# Antibody swaps against an IrrE N-terminal-like protein

The surface covered by the binder was a mixed patch of helix, strand and loop, rich in acidic side chains and dotted with arginines, histidines and a tryptophan. It belonged to an IrrE N-terminal-like domain-containing protein from Nitrospirota.

Target sequence: MGTMLKERKTMLRIPSRVVLPFGYRISVRQLSDAEMDRRDPNADGIWDDENKIIYIRRRLPVTRRRYILAHELGHAWLDWQHRYLDDGKAST

Starting antibody Fv: VH: QVQLVQSGAEVKKPGASVKVSCKASGYPFTYYIDHWVRQAPGQGLEWMGYIDPKNGDTKYHQNFKDRVTMTRDTSISTAYMELSRLRSDDTAVYYCARLKTRFSSGLHRDYWGQGTTVTVSS VL: DIVMSQSPSSLSASVGDRVTITCKSSQSLYDSKSKRNYLAWYQQKPGKSPKLLIYWARALASGVPDRFSGSGSGTDFTLTISSLQPEDFATYYCQQDSDSFTFGQGTKLEIK

Every structure and outcome here was computed, and none was measured. Binder residues are marked VH or VL and numbered sequentially along each chain. Each trial was built on, and compared with, the best design so far, called the parent sequence.

## Trial 1

According to the prediction, VH Y31R, Y32G and S105L together made the binder worse at holding the target. In the parent sequence, VH Y31 lay against target H82, VH Y32 hydrogen-bonded to target D49, and VH S105 grazed target H75. The variant could not be placed reliably. Losing both tyrosines may have hurt, but no swap was isolated.

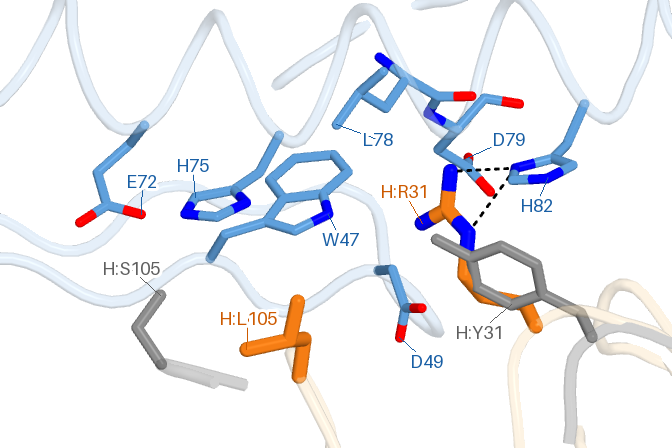
VH Y31R and S105L near target D49, H75 and H82, with old side chains gray, new ones orange and target residues blue. The close-ups each come from a single predicted structure, whose polar contacts are dashed; the description keeps to bonds found in a majority of the models.

## Trial 2

For VH I33S, F103Y and L107V, predicted binding improved greatly. VH L107 had rested against target R39, I46 and D48, whereas the shorter valine reached only D48. VH R109 also stopped leaning on target E50, and the other two swapped positions had no stable contact before or after. These changes did not explain the gain, and all three swaps entered the parent sequence without individual credit.

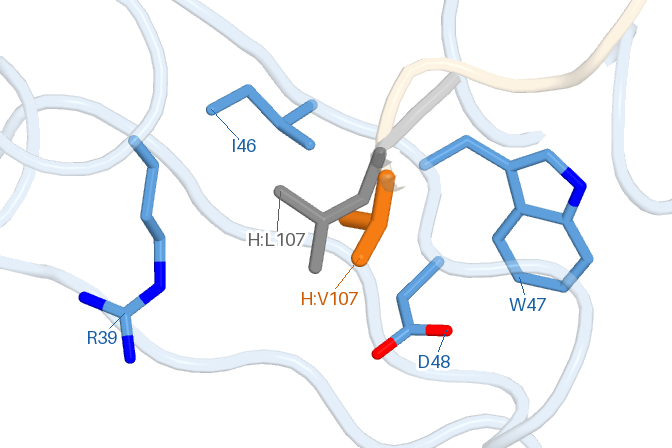
VH L107V beside target R39, I46, W47 and D48.

## Trial 3

With VL S100G, the modelled binder held the target far less firmly. This CDR-L3 serine had no lasting target contact, and the variant had no dependable placement. Glycine may have loosened the loop, though the contacts gave no explanation.

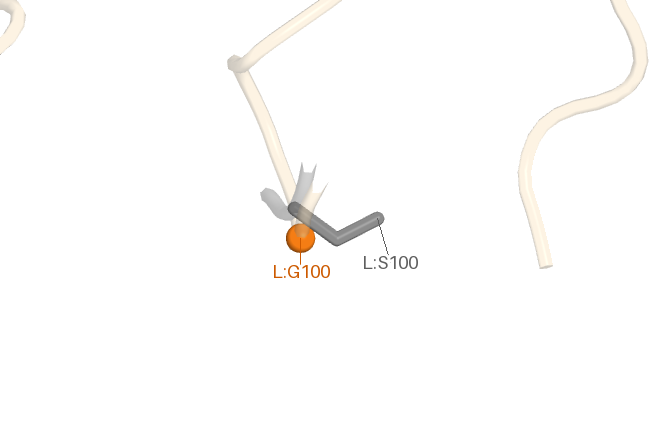
VL S100G laid onto the earlier pose, with no target residue close enough to draw.

## Trial 4

After VH S105Y, the binder was predicted to hold the target more tightly than the parent sequence did. The CDR-H3 serine had touched and hydrogen-bonded to target D49. Tyrosine instead nestled against target W47, H75 and E72 and hydrogen-bonded to that glutamate, suggesting a site suited to a ring with a polar tip.

The binder shifted. VH G106 gained a backbone hydrogen bond with target D49, while VH H108 bonded to the target W47 backbone and lay against target D48. Salt bridges from VH R98 to target E50 and VH R109 to target D48 were lost, as was the VH V107 contact. The swap was kept.

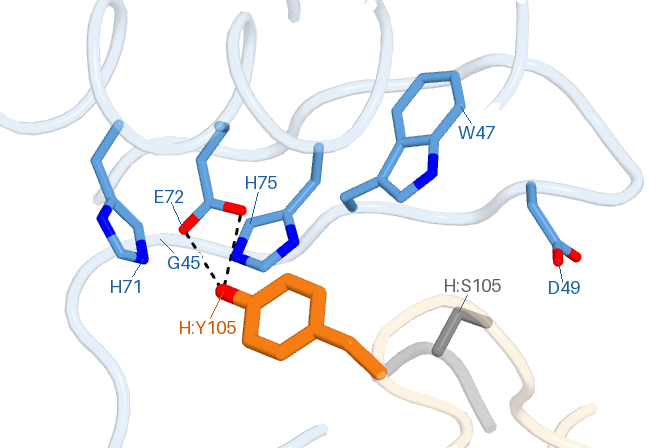
VH S105Y among target W47, D49, E72 and H75.

## Trial 5

VH Y31R was predicted to be strongly detrimental to binding. The CDR-H1 tyrosine had rested on target H82, but arginine found no steady partner. The binder moved, losing the VH Y32 and G106 bonds to target D49 and the VH Y105 contact with target W47. New contacts, including a salt bridge from VH K100 to target D49, apparently could not compensate.

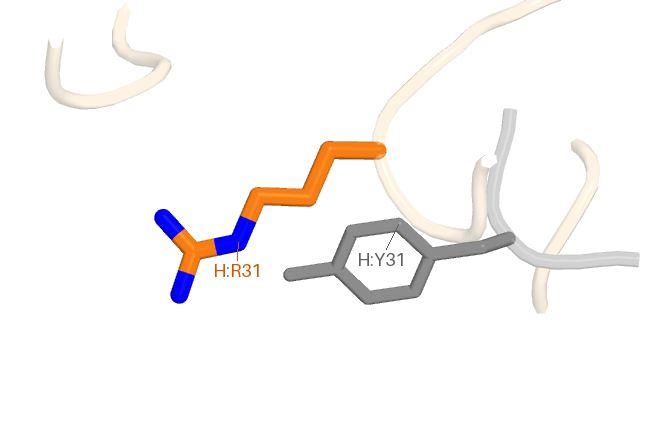
VH Y31R with the old binder laid onto the new pose and no target residue near enough to show.

## Trial 6

Variant VL R36I showed a large loss in computed affinity. The CDR-L1 arginine had formed a salt bridge with target D40, which an uncharged isoleucine cannot do. That loss was a plausible cause, although the variant's binding geometry was uncertain.

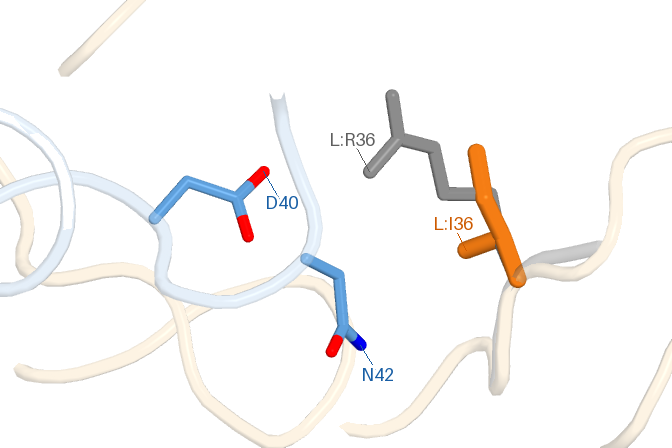
VL R36I laid onto the earlier pose, near target D40 and N42.

## Trial 7

According to the prediction, VL A59Q made the binder much worse at holding the target. The small CDR-L2 alanine had sat against target D40. No trustworthy pose emerged with glutamine, whose longer side chain may have crowded that close approach.

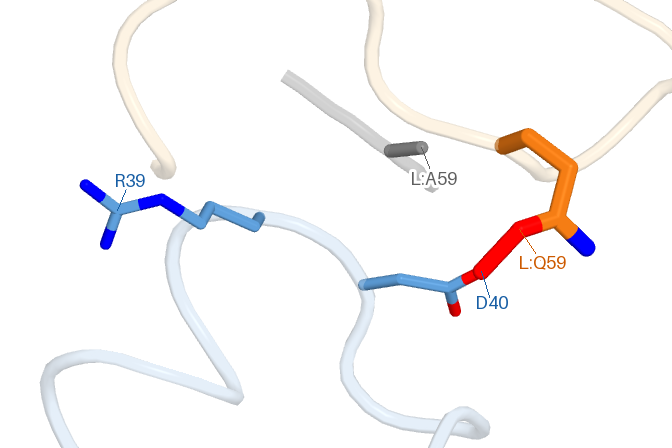
VL A59Q beside target R39 and D40.

## Trial 8

For VH Y105K, modelled binding deteriorated sharply. Tyrosine had engaged target W47, E72 and H75, and the lysine variant could not be positioned with confidence. Lysine might in principle pair with the glutamate, but a flexible charged chain was probably a poor substitute for the ring.

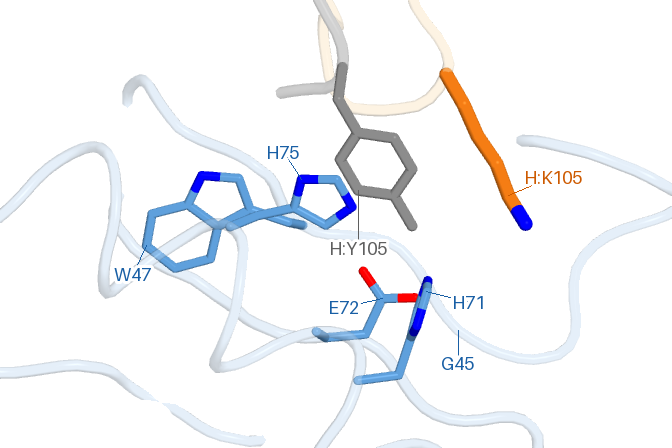
VH Y105K near target W47, E72 and H75.

## Trial 9

With VL D97L, the binder was expected to hold the target less firmly. Neither side chain at this CDR-L3 position touched the target consistently. The pose shifted, but direct contacts did not account for the loss.

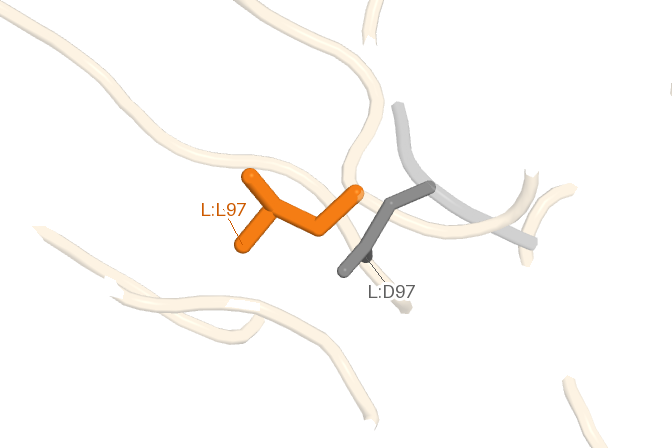
VL D97L, with no target residue within drawing range.

## Trial 10

After VH Y32R, the modelled binder held the target much more loosely than the parent sequence did. The tyrosine's hydrogen bond to target D49 vanished, and arginine made no stable contact despite the acidic surroundings. The binder shifted, trading the VH G106 and H108 contacts for others through VH P28 and V107. Placement of the hydroxyl seemed to matter more than complementary charge.

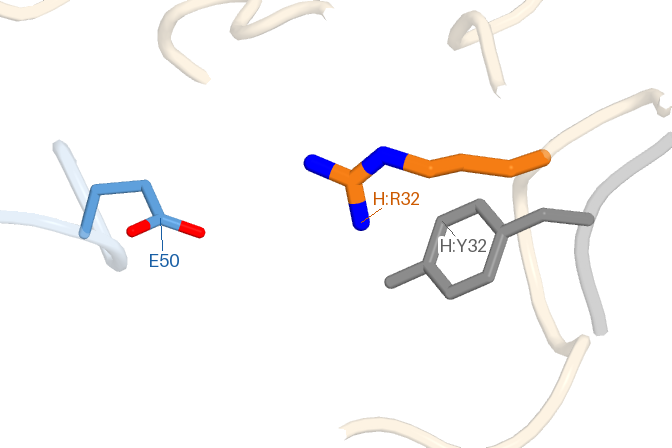
VH Y32R near target E50, with the old binder laid onto the new pose.

## Trial 11

Together, VH Y31T, Y105T and G106I were predicted to be highly detrimental to binding. They removed the rings facing target H82 and W47 and added bulk at the glycine whose backbone bonded to target D49. The variant had no reliable placement, and any of the three swaps could have contributed.

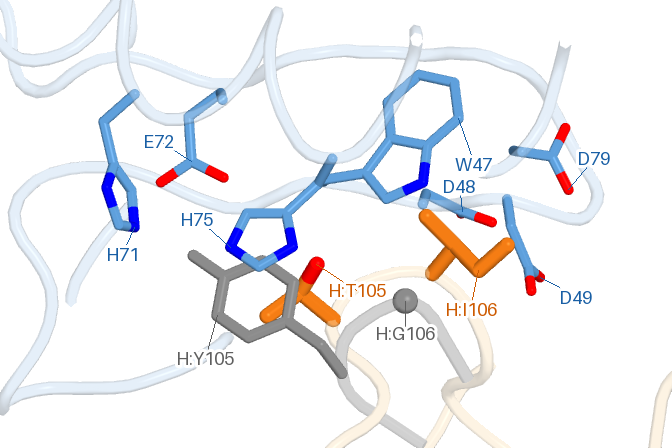
VH Y105T and G106I laid onto the earlier pose, near target W47, D49, E72 and H75.

## Trial 12

Variant VL L60H showed a gain in predicted affinity. Leucine at this CDR-L2 position had leaned on target R38. Histidine instead hydrogen-bonded to that residue's backbone, while the existing main-chain bond with target R39 survived. A polar side chain probably made better use of the exposed backbone, and the swap joined the parent sequence.

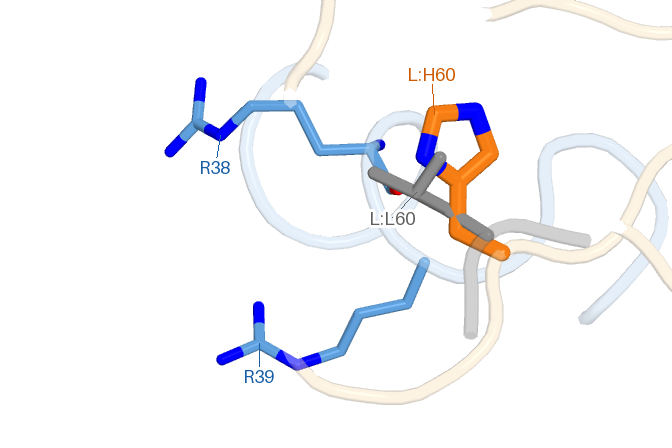
VL L60H beside target R38 and R39.

## Trial 13

According to the prediction, the reversion VH Y105S made the binder worse at holding the target. Serine only brushed target W47 and gave up target E72 and H75. The binder shifted, regaining the VH V107 and R109 contacts with target D48 but losing those made by VH G106 and H108. This largely reversed trial 4, supporting the idea that tyrosine helped seat the loop.

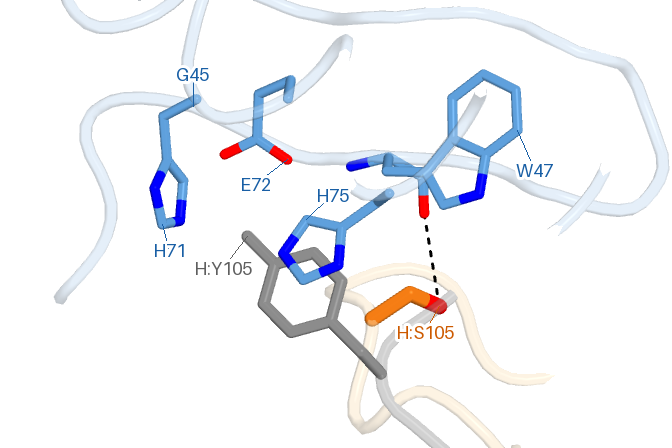
VH Y105S near target W47, E72 and H75.

## Trial 14

For VH H108R, computed binding deteriorated greatly. Histidine had bonded to the target W47 backbone and rested on target D48, whereas arginine held no steady contact. VH V107 and R109 picked up contacts as the binder moved, but VH G106, VL A59 and VL H60 each lost one. The compact ring probably fitted this strand better than a long charged chain.

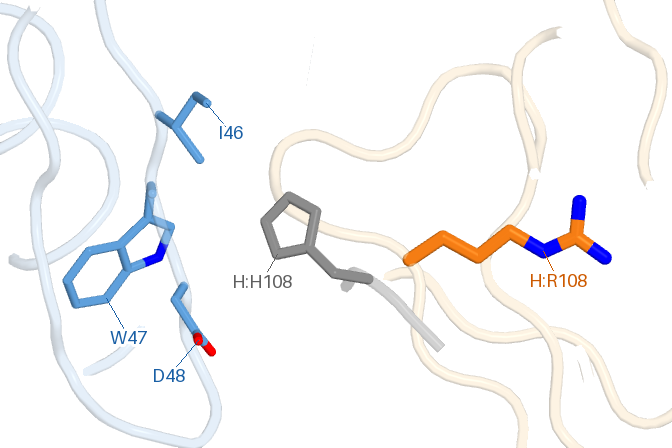
VH H108R beside target I46, W47 and D48.

## Trial 15

With VH P28T, the modelled binder held the target about as firmly as before. Proline and threonine both merely skimmed target R83, consistent with a peripheral position. The swap was not kept.

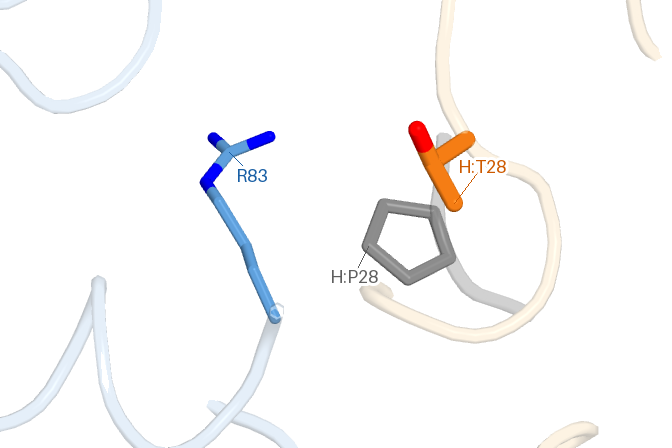
VH P28T near target R83.

## Trial 16

After VH D34I, D57N and L99M, the binder was predicted to hold on about as tightly as the parent sequence did. None of these positions had a persistent target contact before or after, which may explain the tolerance. The parent sequence stayed unchanged.

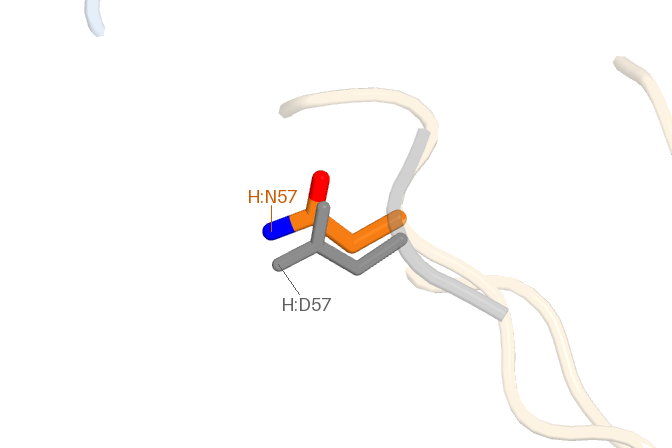
VH D57N with the old binder laid onto the new pose and no target residue close enough to draw.

## Trial 17

The combination of VH Y50Q, VH L99M and VL S98Y was predicted to be very detrimental to binding. Neither the old nor the new residues contacted the target steadily, yet the binder adopted a different pose. An indirect effect on loop support was possible. VH L99M had been tolerated in trial 16, but in different company, so the cause remained unresolved.

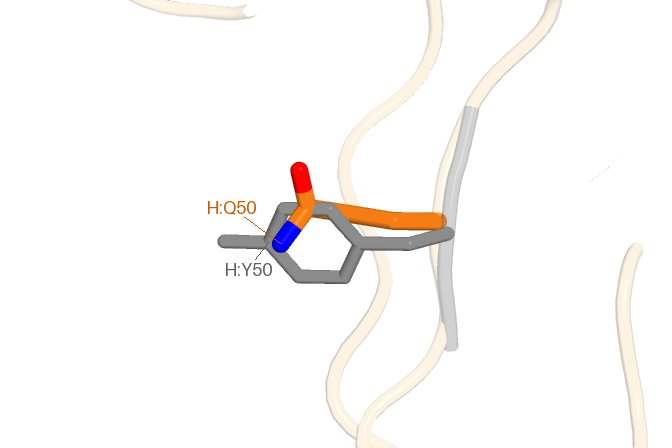
VH Y50Q with the old binder laid onto the new pose and no target residue within drawing range.

## Trial 18

Variant VH D57N showed essentially no change in computed affinity. Neither aspartate nor asparagine at this CDR-H2 position engaged the target steadily. VH Y31 gained a hydrogen bond to the target R83 backbone without evident benefit, and the swap was not carried forward.

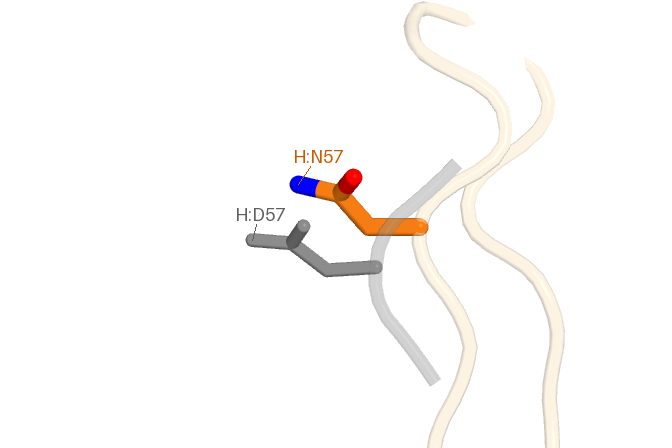
VH D57N, with no target residue near enough to show.

## The resulting design

The best design came from trial 12 and carried VH I33S, F103Y, S105Y and L107V with VL L60H. It was predicted to bind far better than the start, with moderate confidence in the modelled interface.

Final sequence: VH: QVQLVQSGAEVKKPGASVKVSCKASGYPFTYYSDHWVRQAPGQGLEWMGYIDPKNGDTKYHQNFKDRVTMTRDTSISTAYMELSRLRSDDTAVYYCARLKTRYSYGVHRDYWGQGTTVTVSS VL: DIVMSQSPSSLSASVGDRVTITCKSSQSLYDSKSKRNYLAWYQQKPGKSPKLLIYWARAHASGVPDRFSGSGSGTDFTLTISSLQPEDFATYYCQQDSDSFTFGQGTKLEIK

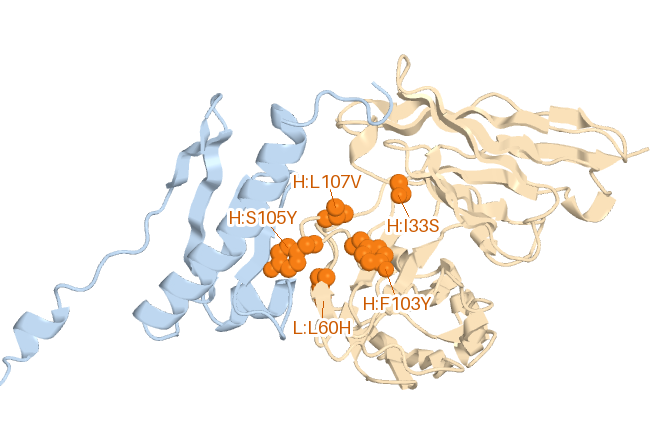
The whole final complex, with the target pale blue, the binder pale orange and side chains that differ from the start as orange spheres.

## What this target wanted

The predictions favored aromatic side chains able to form hydrogen bonds. Tyrosine at VH 105, against target W47, E72 and H75, outperformed both serine and lysine. Nearby, VH G106 and H108 bonded to the backbone of target D49 and W47, respectively. Tyrosines were also preferred at VH 31, against target H82, and VH 32, bonded to target D49. VH Y111 bonded to target E50 but was never varied.

Along target R38 to D40, the models favored a small alanine at VL 59 and a hydrogen-bonding histidine at VL 60. They also preferred arginine to isoleucine at VL 36, although its salt bridge was not among the final contacts.

The predictions argued against replacing interface rings with arginine or lysine, since every such trial fared worse despite the acidic surface. They also called for care away from direct contacts: some swaps there were neutral, but both single swaps in CDR-L3 weakened predicted binding.